Engineer: The target is the chi subunit of DNA polymerase III from a gammaproteobacterium: MAVNNEKTKVDFYILSGGDESGYMRYTCRLTEKAYKLKHRIYIHVDNDVKAQQFDELLWTFSQGSFIPHERLNNGMPQSPVVIGYNDTAPEGYGLLINLSKVIPDFYDKFARVAEVVADEDTLRQTSREHFRFYREQGLTPNIHQISL

The starting design is a 79-residue minibinder: MSEALERLDAQSDEEEVLLVLIDIAVERVAEEGASVSAEEIFEEFADEIVRKTGLSREILRRHIVRKLEFVIRQELAKQ

In silico complex, binder last:
């Protein structure tokens, strides 16, 4: 168990309504708001297919938006927003947005973690498991109820 | 939290720049057609864009050119 001198702050965004498209677009809006607040953001997804899908959506979800981003690769990332599915996180990023079914082992290297939960029974069950895990680590997650 | 969200709706400097450059690209496609280059538009204004936004030139090039290429393609399809 990794211990941080300053505890990671965890936020859960529990979505009601909408479909997978709405869930993904909400995550884009969350990323946009965090970027405008000058966060450096790592977005963790399940696999390469999901990373490609989210990369494209960040380009297209709003015509006028400007969210510099890139997918994590073998080099050192340059963009304030980075998308990946790897077992290691890039250095210098303070906000983890977790879209993966598992909590990455490196979650505690981030000052903040955001969990986004779609309105689907299996994903809600996974979210309850993630919530329990964070509590077992001594964290007190905040809950935000979002109507789409 | 709520007060921060109100400020998050404000248009950033880089969004302002992008919207201006989009308008320029649309006008140039109307005048010059398929010869319009997103890269050339970015390079023409690059120093001012860097100064106004405070972002690195490489980040700005990558994202602005990609957005402008999409706009140019859409405008050409209307002709």
């Amino acid at each position: 168990m990794a211990v941080n001198n300053e505890k990671t702050k965890v936020d859960f965004y529990i979505l009601s309504g909408g479909d997978e498209s709405g869930y993904m677009r909400y995550t884009c809006r969350l990323t946009e708001k965090a970027y405008k607040l000058k966060h450096r953001i790592y977005i963790h997804v399940d696999n390469d297919v999901k990373a490609q899908q989210f990369d494209e959506l960040l380009w297209t979800f709003s015509q006028g938006s400007f969210i510099p981003h890139e997918r994590l690769n073998n080099g050192m990332p340059q963009s304030p927003v980075v998308i990946g599915y790897n077992d290691t996180a890039p250095e210098g990023y303070g906000l983890l947005i977790n879209l993966s079914k598992v909590i990455p082992d490196f979650y505690d290297k981030f000052a903040r973690v955001a969990e986004v939960v779609a309105d689907e029974d299996t994903l809600r069950q996974t979210s309850r498991e993630h919530f329990r895990f964070y509590r077992e680590q001594g964290l007190t997650p905040n809950i935000h109820q979002i109507s789409l | 939290m709520s007060e921060a969200l109100e400020r998050l709706d404000a248009q950033s400097d880089e969004e302002e720049v992008l919207l201006v450059l989009i308008d320029i690209a649309v006008e140039r496609v109307a005048e010059e057609g398929a010869s319009v280059s997103a890269e050339e538009i970015f390079e023409e204004f690059a120093d001012e864009i860097v100064r106004k936004t405070g972002l690195s030139r490489e980040i700005l090039r990558r994202h602005i050119v990609r957005k402008l290429e999409f706009v140019i393609r859409q405008e050409l399809a209307k002709q």

What does the site look like?

Analyst: All structures and binding changes here are computed predictions for each variant, not measurements. The target offers hydrophobic side chains at Trp59, Phe66 and Pro68, along with accessible loop backbone. From the binder's helix 4, His63 rests against all three, and Lys67 hydrogen-bonds to the backbone of target Trp59, Ser62, Gln63 and Ser65. The binder's helix 2 reaches target Tyr35 and Lys36.

Engineer: Take p.Ile59His with p.His63Phe: keep or toss, binding-wise?

Analyst: Toss; predicted binding worsens. In the binder's helix 4, Ile59 touches target Pro68, and His63 hydrogen-bonds to the backbone of target His69. A phenylalanine side chain cannot make that bond, but the candidate has no reliable placement, so the cause is uncertain.

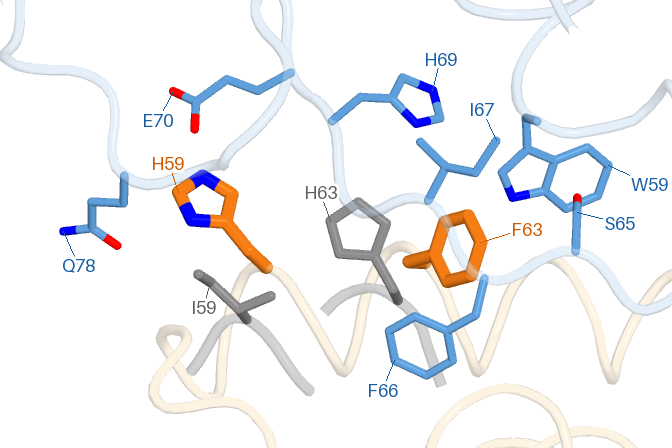
The mutations p.Ile59His and p.His63Phe, with old side chains gray, new ones orange and target residues, including Trp59, Phe66 and His69, blue. These views use one predicted model apiece and draw its polar contacts as dashes; the text goes by what most predictions agree on, which may be fewer bonds.

Engineer: Is the p.Leu18Gly and p.Glu40Asp candidate going to bind the target worse?

Analyst: Yes, it is predicted to. Binder Leu18 in helix 2 only grazes the target's Gln63 to Phe66 loop, and Glu40 in helix 3 has no stable contact. Glycine may loosen the helix, but there is no trustworthy pose, and the old contacts explain little.

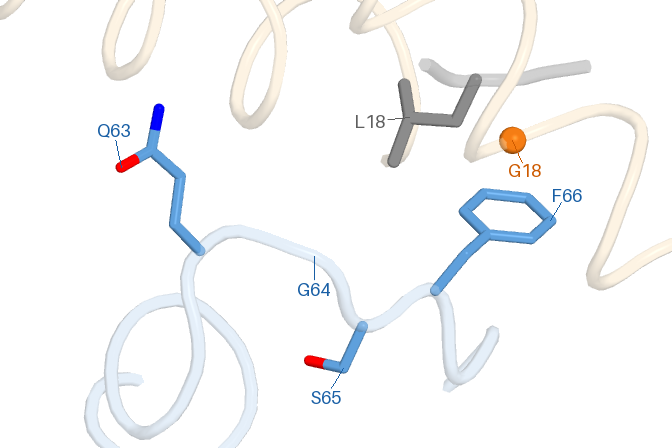
The mutation p.Leu18Gly beside target Gln63, Gly64, Ser65 and Phe66.

Engineer: Does p.Glu15Arg with p.Arg62Glu help or hurt?

Analyst: It hurts predicted binding. Binder Glu15 in helix 2 forms a salt bridge with target Lys36, as does Arg62 in helix 4 with target Glu70. Both reversals would put like charges together, which may be why no convincing pose emerges.

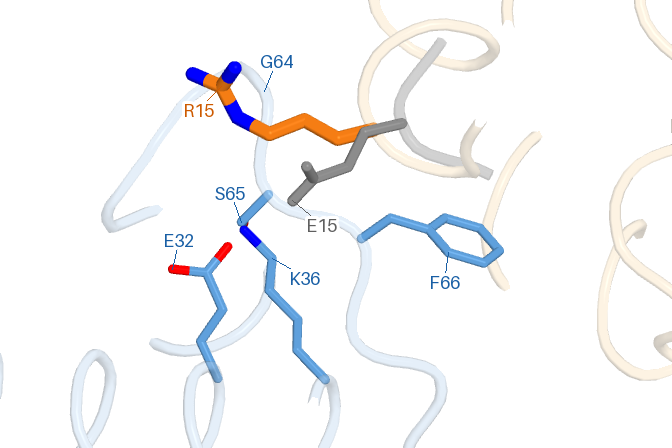
The mutation p.Glu15Arg with target Glu32, Lys36 and Phe66.

Engineer: Is p.Arg66Met with p.Lys67His better, worse or the same as the incumbent?

Analyst: Worse, as modelled, with an uncertain placement. In the binder's helix 4, Arg66 pairs with target Glu56 and lies against target Trp59, while Lys67 holds the loop backbone. Methionine has no charge and histidine lacks lysine's reach, so either could be responsible.

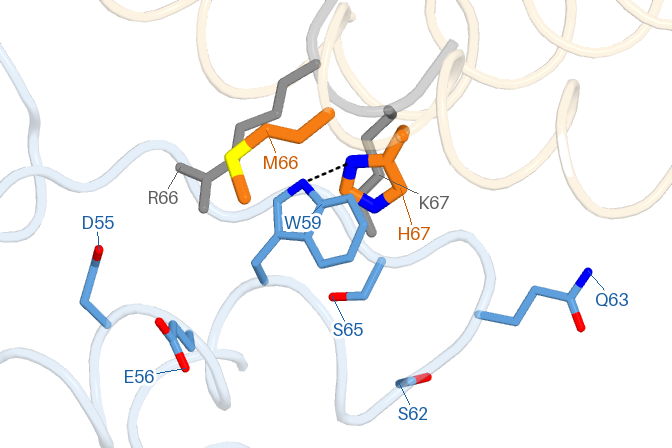
The mutations p.Arg66Met and p.Lys67His near target Glu56, Trp59, Ser62, Gln63 and Ser65.

Engineer: Keep or toss p.Leu8Asp with p.His63Met?

Analyst: Either; predicted binding is about the same, so the starting design stays. Binder Leu8, in a loop, rests on target Lys33 and Leu37, whereas aspartate only brushes Lys33. Binder Met63 gives up histidine's backbone bond but sits against target Phe66, Ile67 and Pro68, and binder Leu18 picks up target Gly64. The new packing may offset the losses.

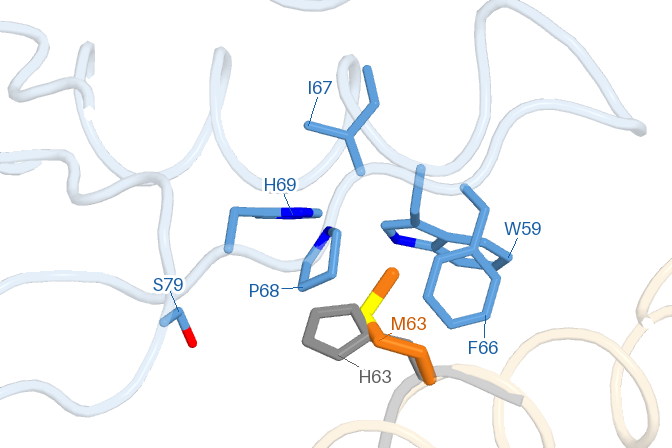
The mutation p.His63Met among target Trp59, Phe66, Ile67, Pro68 and His69.

Engineer: Will p.Glu14Asp with p.Arg66Asn bind worse?

Analyst: Yes, worse by prediction. Binder Glu14 in helix 2 hydrogen-bonds to target Tyr35 and touches target Phe66. Aspartate may fall short of them, and asparagine cannot replace binder Arg66's salt bridge. The new contacts are too uncertain to check either idea.

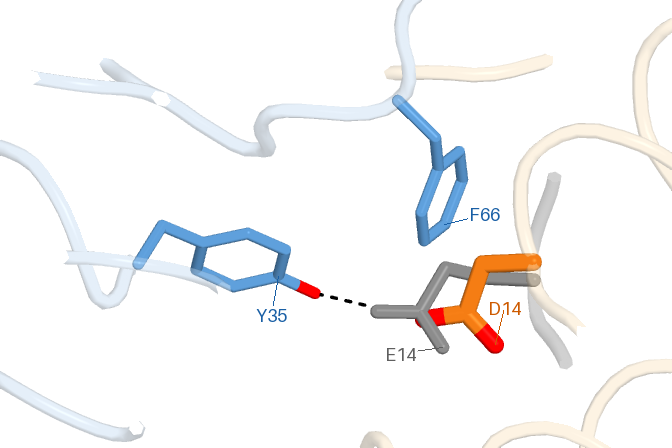
The mutation p.Glu14Asp beside target Tyr35 and Phe66.

Engineer: Does p.Leu18Gly with p.Leu55Lys help or hurt?

Analyst: It helps predicted binding greatly, and this candidate becomes the incumbent. The binder shifts. Its Gly18 just grazes target Phe66, and its loop position 55 trades faint contact with target Tyr35 and Phe66 for faint contact with target Gln78. Binder Asp13 gains a salt bridge to target Lys38, binder Glu14 leaves target Tyr35 for Pro68, and binder Glu15 settles on Tyr35, away from the like charge of target Glu32.

The gain probably comes from this reseating. The same glycine fares worse alongside p.Glu40Asp, so its partner matters, but neither mutation is tested alone.

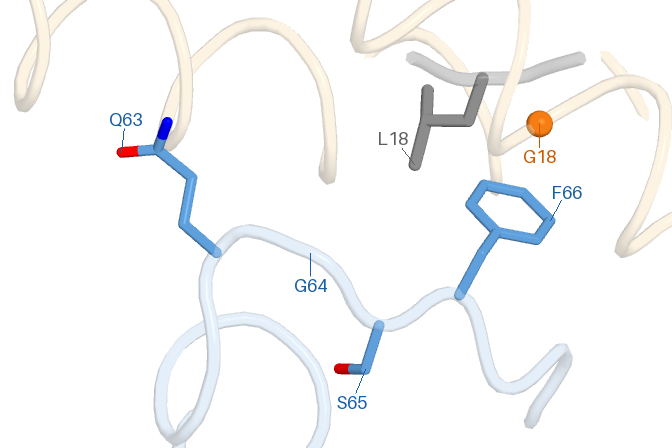
The mutation p.Leu18Gly facing the target loop from Gln63 to Phe66.

Engineer: How does p.Glu14Asp with p.Phe70Tyr compare with that incumbent?

Analyst: Predicted binding is worse. Binder Glu14 now lies against target Phe66 and Pro68, which the shorter aspartate hardly reaches. In helix 4, binder Phe70 contacts target Thr60 and Gln63, while tyrosine contacts target Glu56, Trp59 and Thr60. Binder Arg66 also switches from target Glu56 to Asp55. Lost packing at position 14 is one plausible cause.

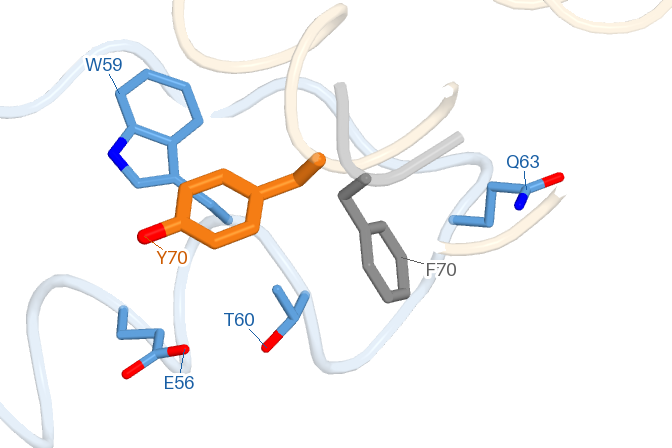
The mutation p.Phe70Tyr with target Glu56, Trp59, Thr60 and Gln63.

Engineer: And p.Asp9Ser with p.Ile59Thr: keep or toss?

Analyst: Keep; predicted binding improves, and both join the incumbent. Binder loop position 9 has no lasting target contact either way. Binder Ile59 leans on target Gln78, which the smaller, more polar threonine only skims. These contacts do not explain the gain.

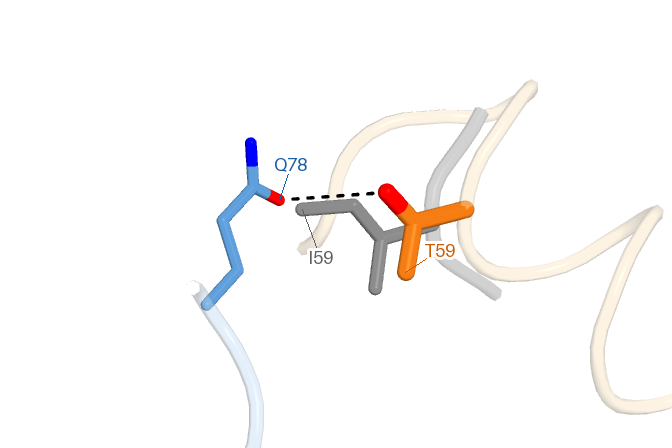
The mutation p.Ile59Thr beside target Gln78.

Engineer: Is p.Phe70Tyr with p.Gln74Glu going to bind worse?

Analyst: No, about equally as modelled, so neither is adopted. Binder Tyr70 exchanges target Gln63 for Trp59, while position 74, a turn along helix 4, goes from grazing Gln63 to hydrogen-bonding with it. Binder Glu15 and Leu19 leave target Phe66, but binder Arg66 pairs with target Asp55. Gains and losses may cancel.

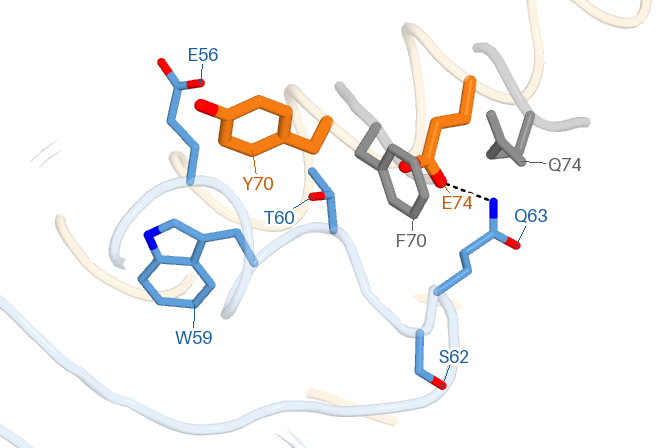
The mutations p.Phe70Tyr and p.Gln74Glu near target Trp59, Thr60 and Gln63.

Engineer: Does p.Ile64Leu with p.Glu75Arg help or hurt?

Analyst: It hurts predicted binding badly. Both sit in the binder's helix 4. Leu64 still touches target Phe66, but binder Glu15, Leu19 and Ile22 lose that ring. Binder Arg75 rests on target Gln63 without glutamate's hydrogen bond. Either the changed branching or the charge reversal could unsettle the fit.

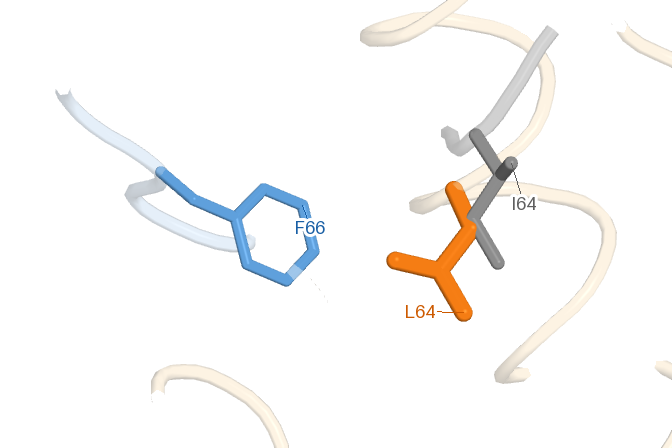
The mutation p.Ile64Leu next to target Phe66.

Engineer: Is p.His63Arg with p.Lys67Arg better, worse or the same?

Analyst: Far worse in the prediction, with no dependable pose. Binder His63 bonds to the backbone of target His69, and binder Lys67 to the backbone around target Gln63. Lysine's compact ammonium group suits a cluster of carbonyls, where arginine's broad, flat tip may not fit, though both mutations could contribute.

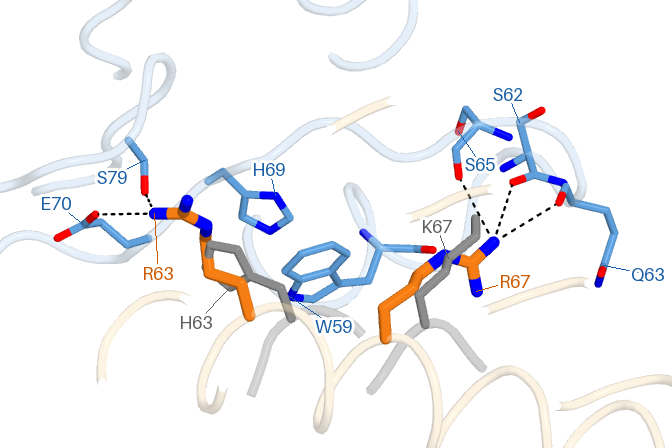
The mutations p.His63Arg and p.Lys67Arg with target Trp59, Ser62, Gln63, Ser65 and His69.

Engineer: Keep or toss p.Arg66His with p.Glu75Ile?

Analyst: Toss; computed binding worsens. Binder His66 keeps arginine's contact with target Trp59 and adds a hydrogen bond to target Glu56. However, binder Ile75 cannot bond to target Gln63, binder Lys55 loses the bond it now makes to the backbone of target Gln78, and binder His63 leaves target Pro68. Those losses seem to outweigh the gain.

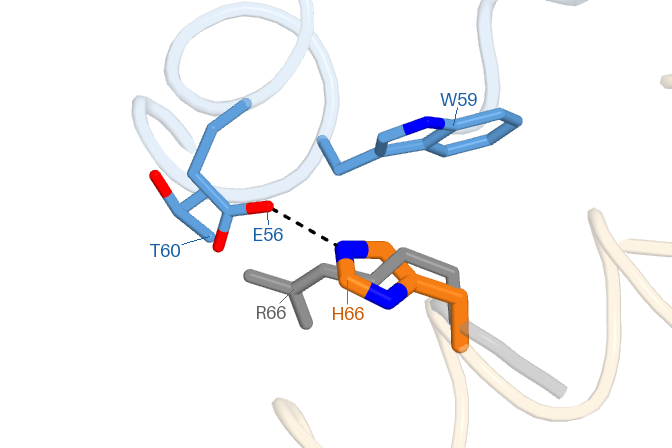
The mutation p.Arg66His beside target Glu56, Trp59 and Thr60.

Engineer: Will p.Glu14Thr with p.Glu15Arg bind worse?

Analyst: Yes, it is expected to. Binder Thr14 retains contact with target Phe66 and Pro68, but binder Arg15 puts a positive charge beside target Lys36 in place of a salt bridge. Repulsion is a likely contributor, and binder Leu19 and Ile22 also slip off target Phe66.

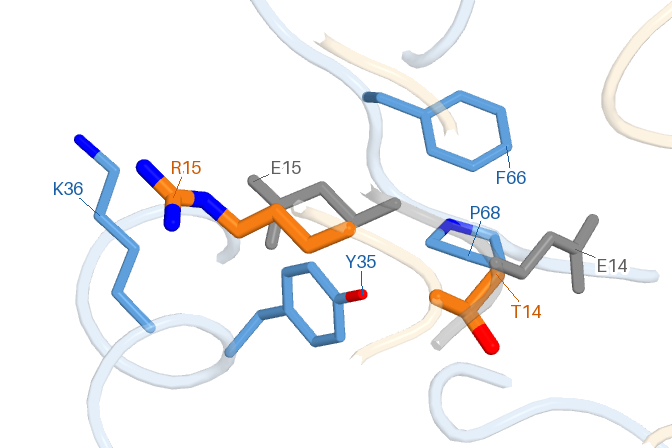
The mutations p.Glu14Thr and p.Glu15Arg with target Tyr35, Lys36, Phe66 and Pro68.

Engineer: Does p.Glu14Asp with p.Glu75Leu help or hurt?

Analyst: It sharply hurts modelled binding. Binder Asp14 again scarcely reaches target Phe66 and Pro68, and binder Leu75 touches target Gln63 without a hydrogen bond. Binder Glu15, Leu19 and Ile22 also lose target Phe66. Every candidate with Asp14 or without Glu75 fares worse, which suggests both glutamates matter, although neither change is isolated.

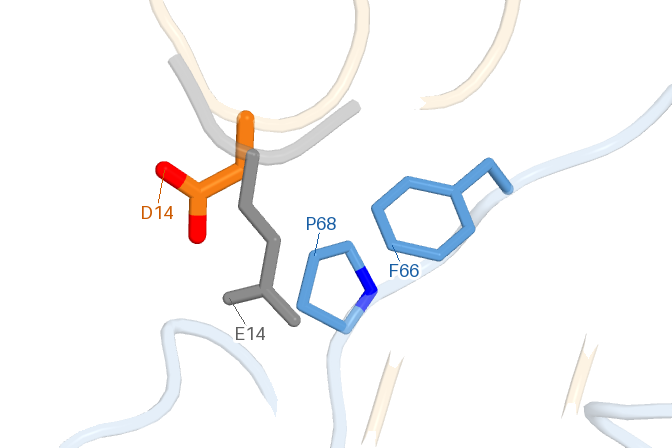
The mutation p.Glu14Asp beside target Phe66 and Pro68.

Engineer: Is p.Glu43Asp with p.His63Arg better, worse or the same as the incumbent?

Analyst: Worse, as predicted. Binder position 43 in helix 3 makes no stable contact with either side chain. Binder Arg63 keeps target Trp59 and gains a salt bridge to target Glu70 and a hydrogen bond to target Ser79, but loses target Pro68 and the His69 backbone. Close fit may matter more here than added polar contacts.

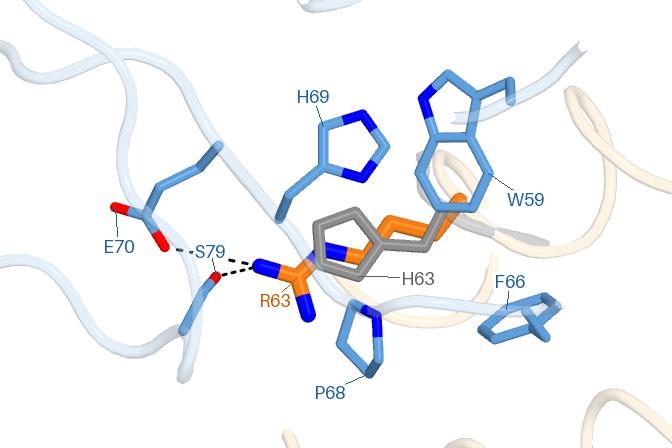
The mutation p.His63Arg among target Trp59, Pro68, His69, Glu70 and Ser79.

Engineer: Which design comes out best overall?

Analyst: The one carrying p.Asp9Ser, p.Leu18Gly, p.Leu55Lys and p.Ile59Thr. It is predicted to bind far better than the start, with a confidently modelled interface: MSEALERLSAQSDEEEVGLVLIDIAVERVAEEGASVSAEEIFEEFADEIVRKTGKSRETLRRHIVRKLEFVIRQELAKQ

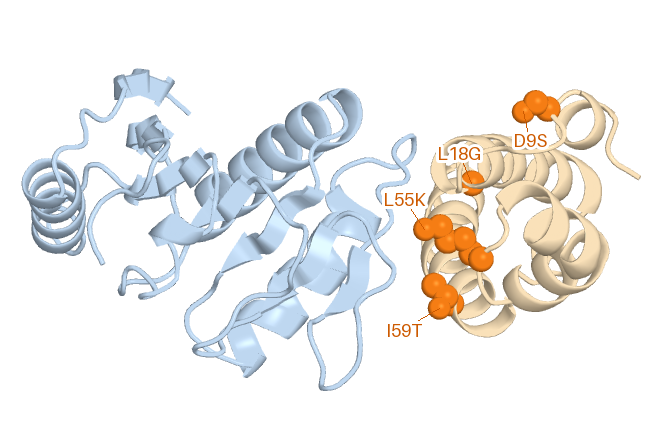
The whole final complex, with the target pale blue, the binder pale orange and side chains that differ from the start as orange spheres.

Engineer: So what does this target want from a binder?

Analyst: The predictions favor surrounding target Phe66 with the binder's hydrophobic Leu19, Ile22 and Ile64, plus the long side chains of Glu14 and Glu15. That acid at 15 also pairs with target Lys36. In helix 4, they favor Lys67 for the target's loop backbone, His63 against target Trp59 and Pro68, Arg66 on target Trp59, and Phe70, Val71 and a hydrogen-bonding Glu75 around target Gln63. Methionine at 63 and tyrosine at 70 each appear tolerated in one pairing. At the binder's edges, they favor Gly18 together with Lys55, which reaches the backbone of target Gln78, and Ser9 together with Thr59.

They disfavor arginine at binder positions 15 and 63, aspartate at 14, replacing Lys67 or Glu75, and changes that broadly strip the packing from target Phe66. Since every candidate pairs two mutations, each single-position preference remains an inference.